User: The target is the iron-sulfur cluster repair protein YtfE from Yersinia pseudotuberculosis serotype IB: MDYRNQSLGALAIAIPQATKLFRQHQLDFCCGGKQTLLRAANKLNLDIDALEAQLSALQTEPHSSEDWQQQPLTNLISFIISRYHDRHREQLPELVLMAEKVERVHGEKPTCPRGLAAELSAILEELTQHMYKEEQILFPMIQRGMGSQASGPIFVMEAEHDAVGQQLEVVKQLTQNVTPPEGACNTWRALYTGINEFITDLMEHIHLENNLLFPRALRGE

The starting design is an 88-residue minibinder: RKEELKQMRKIYESLREQAENFTSDDAFFEFFYLIKLSISDEHPLKPFMEEIDGIMEEYKEGNKSEDEAREALKRVLKKMEKFLKENE

Here is the predicted structure of the unmutated complex.
Amino acid sequence: MDYRNQSLGALAIAIPQATKLFRQHQLDFCCGGKQTLLRAANKLNLDIDALEAQLSALQTEPHSSEDWQQQPLTNLISFIISRYHDRHREQLPELVLMAEKVERVHGEKPTCPRGLAAELSAILEELTQHMYKEEQILFPMIQRGMGSQASGPIFVMEAEHDAVGQQLEVVKQLTQNVTPPEGACNTWRALYTGINEFITDLMEHIHLENNLLFPRALRGE
Amino acid sequence: RKEELKQMRKIYESLREQAENFTSDDAFFEFFYLIKLSISDEHPLKPFMEEIDGIMEEYKEGNKSEDEAREALKRVLKKMEKFLKENE
Repeated sequence: MDYRNQSLGALAIAIPQATKLFRQHQLDFCCGGKQTLLRAANKLNLDIDALEAQLSALQTEPHSSEDWQQQPLTNLISFIISRYHDRHREQLPELVLMAEKVERVHGEKPTCPRGLAAELSAILEELTQHMYKEEQILFPMIQRGMGSQASGPIFVMEAEHDAVGQQLEVVKQLTQNVTPPEGACNTWRALYTGINEFITDLMEHIHLENNLLFPRALRGE
Repeated sequence: RKEELKQMRKIYESLREQAENFTSDDAFFEFFYLIKLSISDEHPLKPFMEEIDGIMEEYKEGNKSEDEAREALKRVLKKMEKFLKENE
């Protein structure tokens, strides 16, 4: 298999375990999933031969992940809502509250992530509206078999995925790449653990939508 | 700036494609509603969305036939295309 000339999104679909590898190397497989592995690796000055060897090894490992390429789109949509949309709605408000507490209690420390609660609150508000549009308008269009007519709505949703990706970079900047400072209290450490879980989940969520759901919908599936 | 024009071109192309297939089904209405919810009041295409919204309202009220609405939509889309060309 020629890995380097395949897109990050296609590789992530074919080798689901590759998303962890891509995250570890800061390869943008979700919003930038149309880039080839070679182009993306060159931008980051990564060793393409090493990446291909790691992908080959992952492909030979047993795994239990769902094969969404074989599932009806209705099943994929239900999974995205329950595993990602519902979880984001549950988790993000708690992260905002925790960030507010950390900023209030540790505001005098130079490592305080000042502005983090505001940024997470903005993400929560925008992602809530984004998921509402998908759940109330776009996903029902797809489920009624109208996905091939949804190129405009899909493009708008993909643009919003790019926007939230930019907001995640601000979160990483405010938190020193989501790394708790030396001596951080339990709440501070729990906050950053939760933020890392949210970022990981959101990248998987966007990957499934951008690289699998939306292309299949556009093909009329 | 270049990304903004690309976004506007894609919105225009999607609206044009849907308008050519315009029937009395829900696809165009739901698609347009999603776009309307997704752009800000300061968006360069907002005035065109307001024109389309007015056409759609007249159609829903029975003040335009399907054919009249389709032709009115095409006229707004021509204005939108001209706007985009002038801003390239």

Where do they meet?

Model: On a helical patch of YtfE. From binder helix 1, Q7 and K10 lie against target F155, while S14 and Q18 hydrogen-bond to the target's Q149–G152 stretch. From helix 2, A27, E30, F31, Y33 and L34 cover target I137, M141, M146, G152 and P153, and binder L37 and S38 meet target K133. All structures and outcomes here are computed, with no experiment behind them.

User: Any predicted binding penalty from L34→F?

Model: None, and no bonus either. Binder L34 rests on target I137 and P153, and phenylalanine also reaches K133, V156 and M157. The wider hydrophobic coverage brings no advantage, so the starting design remains the current lead.

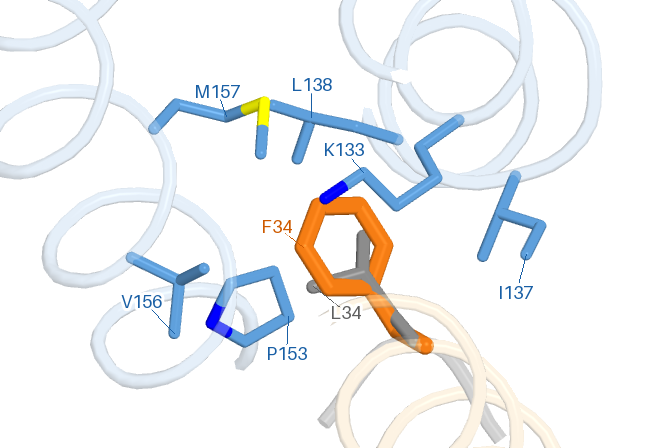
L34→F, old side chain gray and new orange, with target K133, I137, L138, P153, V156 and M157 in blue. Each close-up shows one of several predicted models, with close polar atoms joined by dashes; only those that persist from model to model count as bonds in the text.

User: Sort D26→N into a predicted bin: stronger binder, weaker binder, or no change.

Model: Weaker, so it is dropped. Binder D26 sits in a loop without lasting target contact, and with the neutral amide the complex cannot be modelled confidently. The contacts don't explain why.

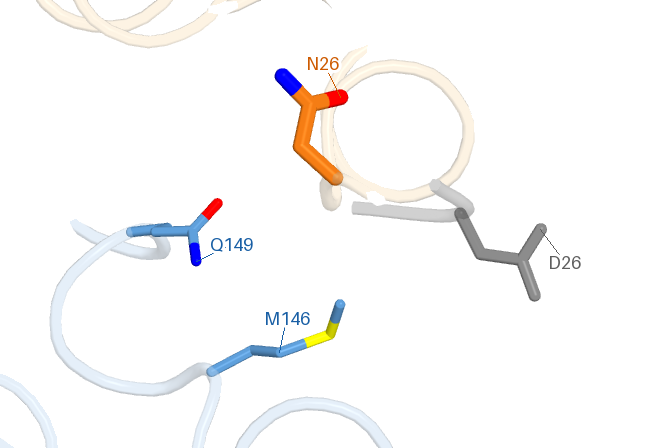
D26→N laid onto the earlier pose, near target M146 and Q149.

User: With Q18→K, would you expect a stronger or weaker binder?

Model: Much weaker. Binder Q18 hydrogen-bonds to the backbone of target Q149, whereas lysine leaves no reliable docking. A positive charge may be unwelcome here. Q18 stays.

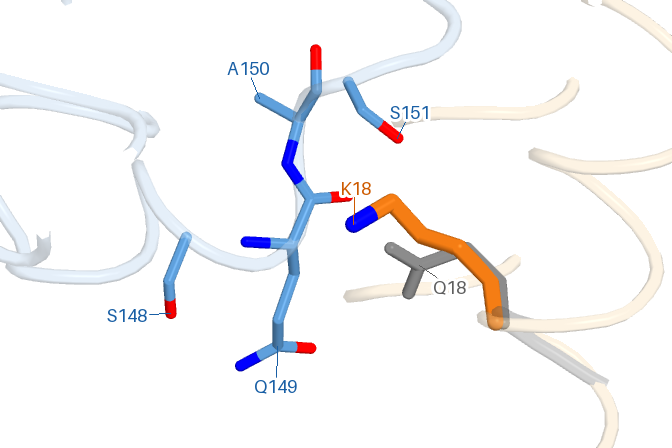
Q18→K superimposed on the earlier pose, beside target S148, Q149, A150 and S151.

User: Tell me plainly whether E30→P + L34→F helps or harms predicted binding.

Model: Neither, really, so neither is kept. Binder E30 touches target M141 and forms a salt bridge with R144; proline only grazes target I137 and R144. Binder F34 again spreads wider, now reaching target L138 too.

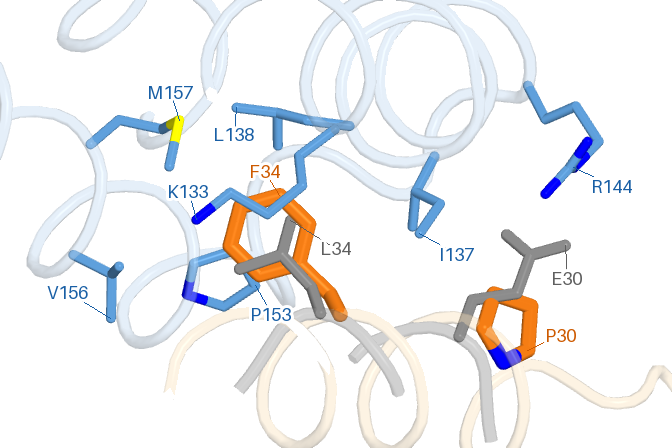
E30→P + L34→F with target K133, I137, L138, R144, P153, V156 and M157.

User: Does S38→W carry a modelled binding penalty?

Model: Yes, a large one, and it is discarded. Binder S38 hydrogen-bonds to target K133, and with tryptophan the binder's placement becomes uncertain. The bulky ring probably cannot reproduce the small hydroxyl's fit.

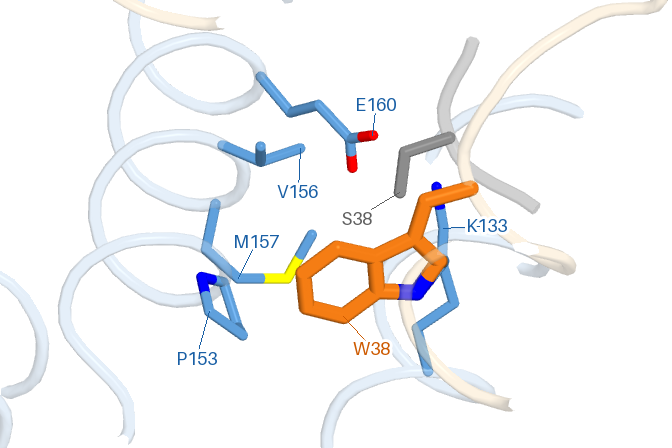
S38→W with target K133, P153, V156, M157 and E160.

User: Which predicted bin takes L34→P: stronger, weaker or unchanged?

Model: Far weaker, so L34 stays. Its packing against target I137 and P153 gives way to an unreliable complex. Proline lacks a backbone NH and likely distorts helix 2 here, besides removing leucine's reach.

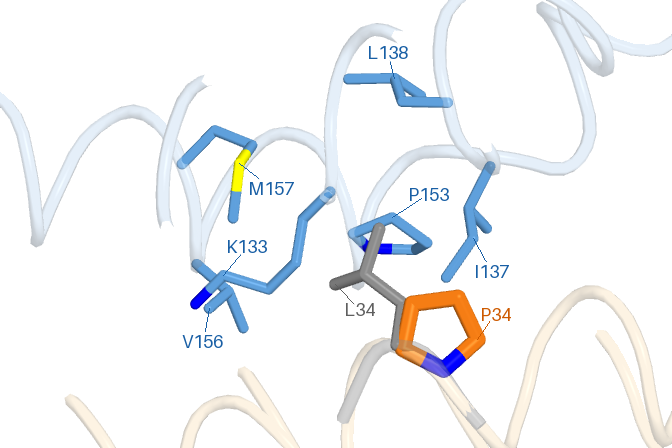
L34→P laid onto the earlier pose, among target K133, I137, L138, P153, V156 and M157.

User: Would E30→P alone be predicted stronger or weaker?

Model: Stronger, and this candidate becomes the current lead. Proline keeps the contact with target M141 and gives up the salt bridge to R144, which appears dispensable. Proline is often tolerated early in a helix, and may seat well against methionine. The gain is absent alongside binder F34, so these effects don't simply add.

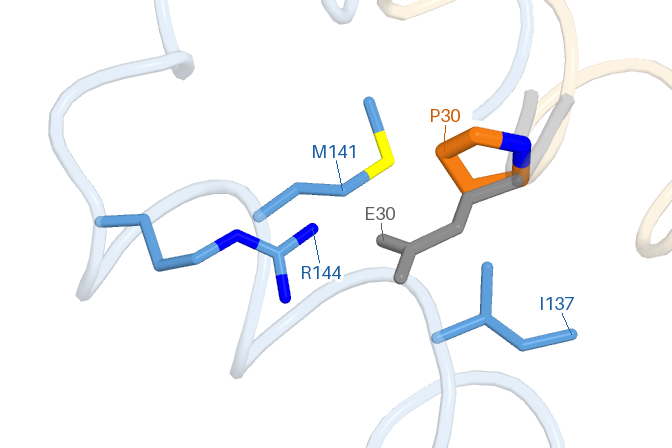
E30→P with target I137, M141 and R144.

User: Does S38→Q help or harm computed binding?

Model: It harms it badly and is left out. Serine's hydrogen bond to target K133 is again traded for an uncertain docking. Glutamine is polar too, so serine's short length may be what matters.

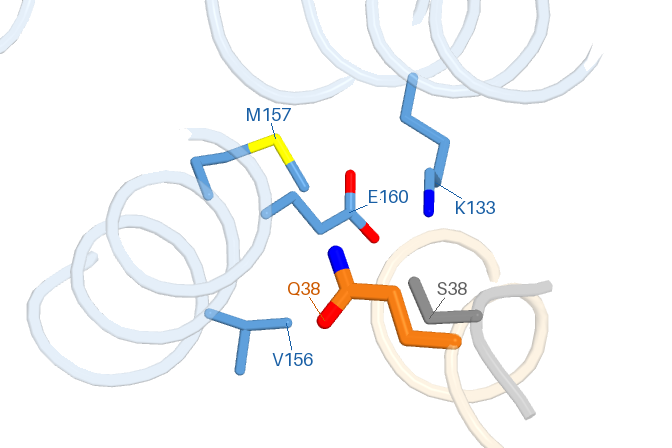
S38→Q with target K133, V156, M157 and E160.

User: Any expected binding cost from F32→V?

Model: None; it's a bonus, and it joins the current lead. Neither side chain at this helix 2 position consistently touches the target, so contacts offer no explanation.

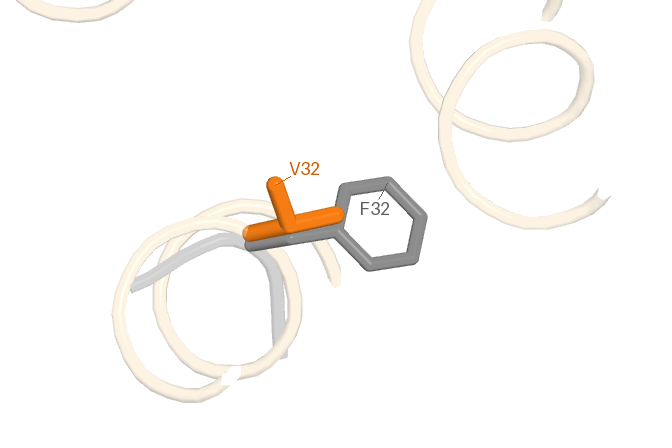
F32→V, with no target residue near enough to draw.

User: Sort K6→Y by prediction: stronger, weaker or no change.

Model: Stronger, and it is carried forward. Binder K6 in helix 1 has no regular partner, but tyrosine lies against target F155, and binder L37 picks up target Y132. Pairing aromatic rings plausibly buries more nonpolar surface.

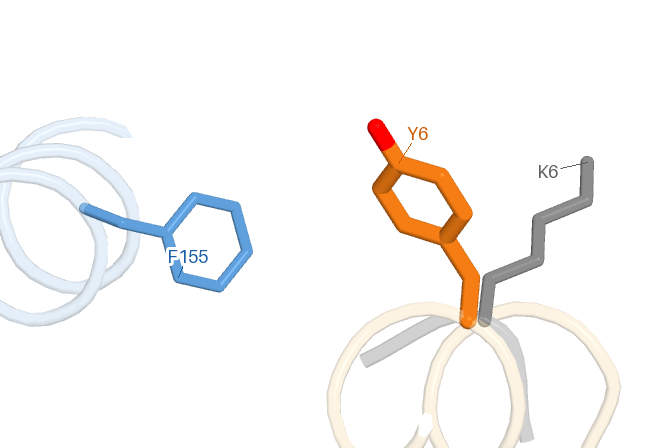
K6→Y with target F155.

User: With D26→N + F31→S, is the modelled binder stronger or weaker?

Model: Stronger, and both enter the current lead. Binder D26 by now rests on target M146; asparagine merely brushes M146 and Q149. Binder F31 covers target G152 and P153; serine keeps only P153. Binder S14 regains hydrogen bonds to target S151 and the G152 backbone, while binder L37 loses target Y132. Less bulk may let the helices settle differently, but neither substitution can take the credit: F31→S is untested alone, and D26→N alone hurts the starting design.

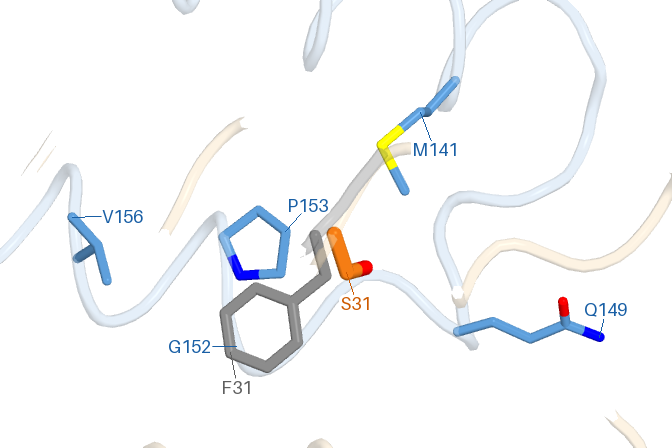
F31→S with target M141, Q149, G152, P153 and V156.

User: Plainly, does I11→L + P30→T help or harm predicted binding?

Model: It harms it greatly, and both are dropped. In helix 1, I11 touches target V156, whereas leucine shifts to target F155. Threonine, like proline, meets target M141. Binder L34 and L37 both lose target K133, suggesting that helix 2 moves, though either substitution could be responsible.

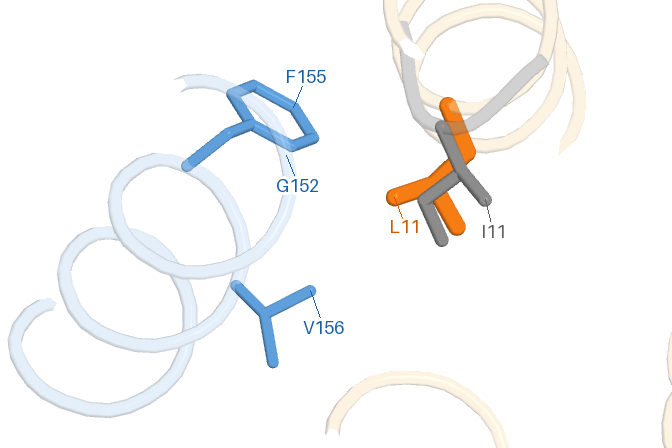
I11→L with target G152, F155 and V156.

User: Is a binding penalty predicted for Q18→L?

Model: No, a gain, and the current lead adopts it. Leucine loses the hydrogen bond to the backbone of target Q149 but still lies against that residue. Given the lysine result, uncharged packing seems to matter more here than the bond.

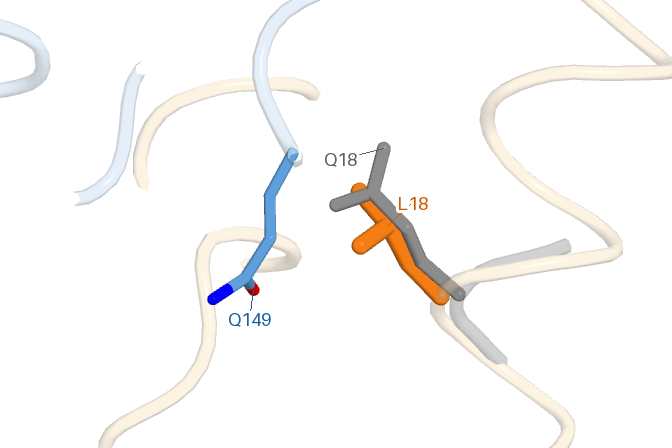
Q18→L with target Q149.

User: Where does I35→M fall in predicted binding: stronger, weaker or unchanged?

Model: Weaker, so I35 stays. This helix 2 isoleucine only skims target V156. Methionine settles onto target G152 and V156, and binder L34 gains target L138, but target Q149 loses its packing with binder L18 and its hydrogen bond to the binder's A27 backbone. Those losses may outweigh the gains.

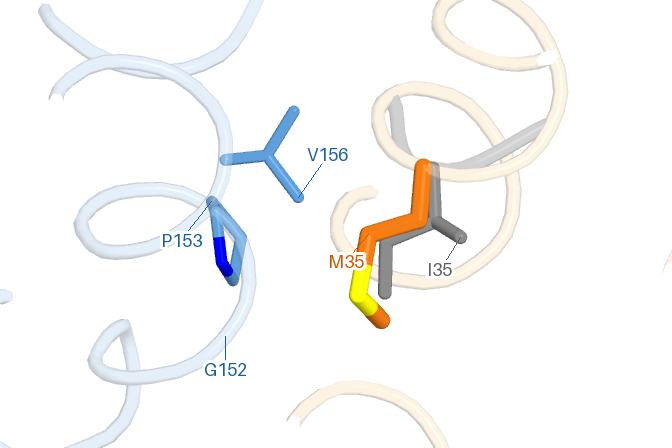
I35→M with target G152, P153 and V156.

User: Would you expect L34→Y to bind more strongly or weakly?

Model: Much more weakly, so leucine remains. Binder L34 now contacts target K133, I137, P153, V156 and M157; tyrosine keeps these and adds L138. Since phenylalanine is neutral in the starting design, burying the hydroxyl may be the cost, although the surrounding binder has changed too.

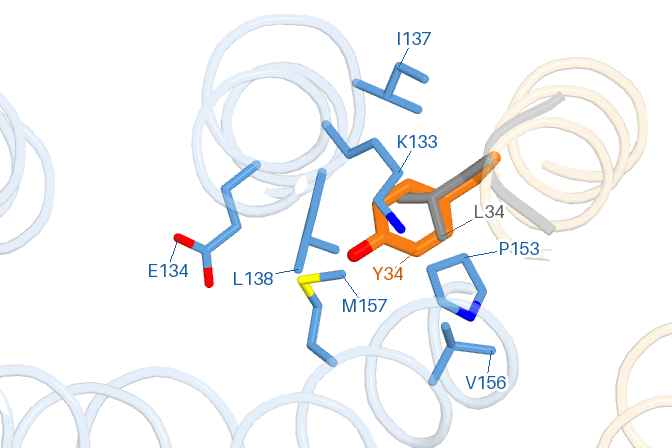
L34→Y with target K133, E134, I137, L138, P153, V156 and M157.

User: Which candidate is best overall?

Model: The one carrying K6→Y + Q18→L + D26→N + E30→P + F31→S + F32→V, with a confidently modelled interface predicted to be far better than the start: RKEELYQMRKIYESLRELAENFTSDNAFFPSVYLIKLSISDEHPLKPFMEEIDGIMEEYKEGNKSEDEAREALKRVLKKMEKFLKENE

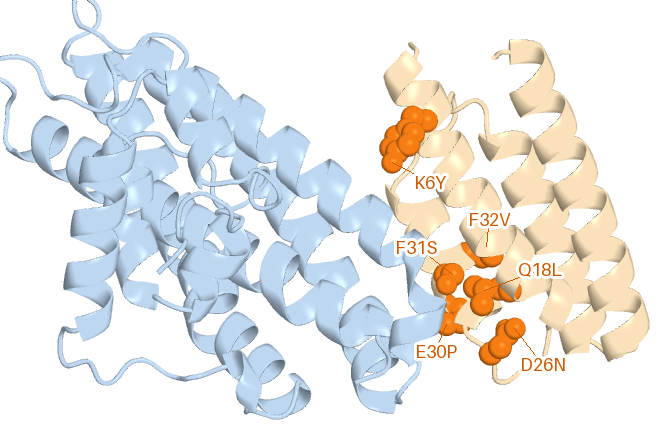
The final complex, target pale blue and binder pale orange, with side chains changed from the start as orange spheres.

User: What does this target want from a binder?

Model: The predictions favor mostly nonpolar packing from both helices. On helix 1, that means aromatic Y6 joining Q7 and K10 on target F155, branched I11 on target V156, and uncharged L18 on target Q149, which also hydrogen-bonds to the binder's A27 backbone.

On helix 2, they favor compact P30 on target M141, small S31 (adopted with N26) on target P153, Y33 on target I137, and leucine at 34 in the hydrophobic center. Binder L37 and the short hydroxyl of S38 hold target K133. Binder V32 helps without steady contact.

They disfavor lysine at binder position 18, proline or tyrosine at 34, methionine at 35, and tryptophan or glutamine at 38. Extra contact alone does not ensure better predicted binding.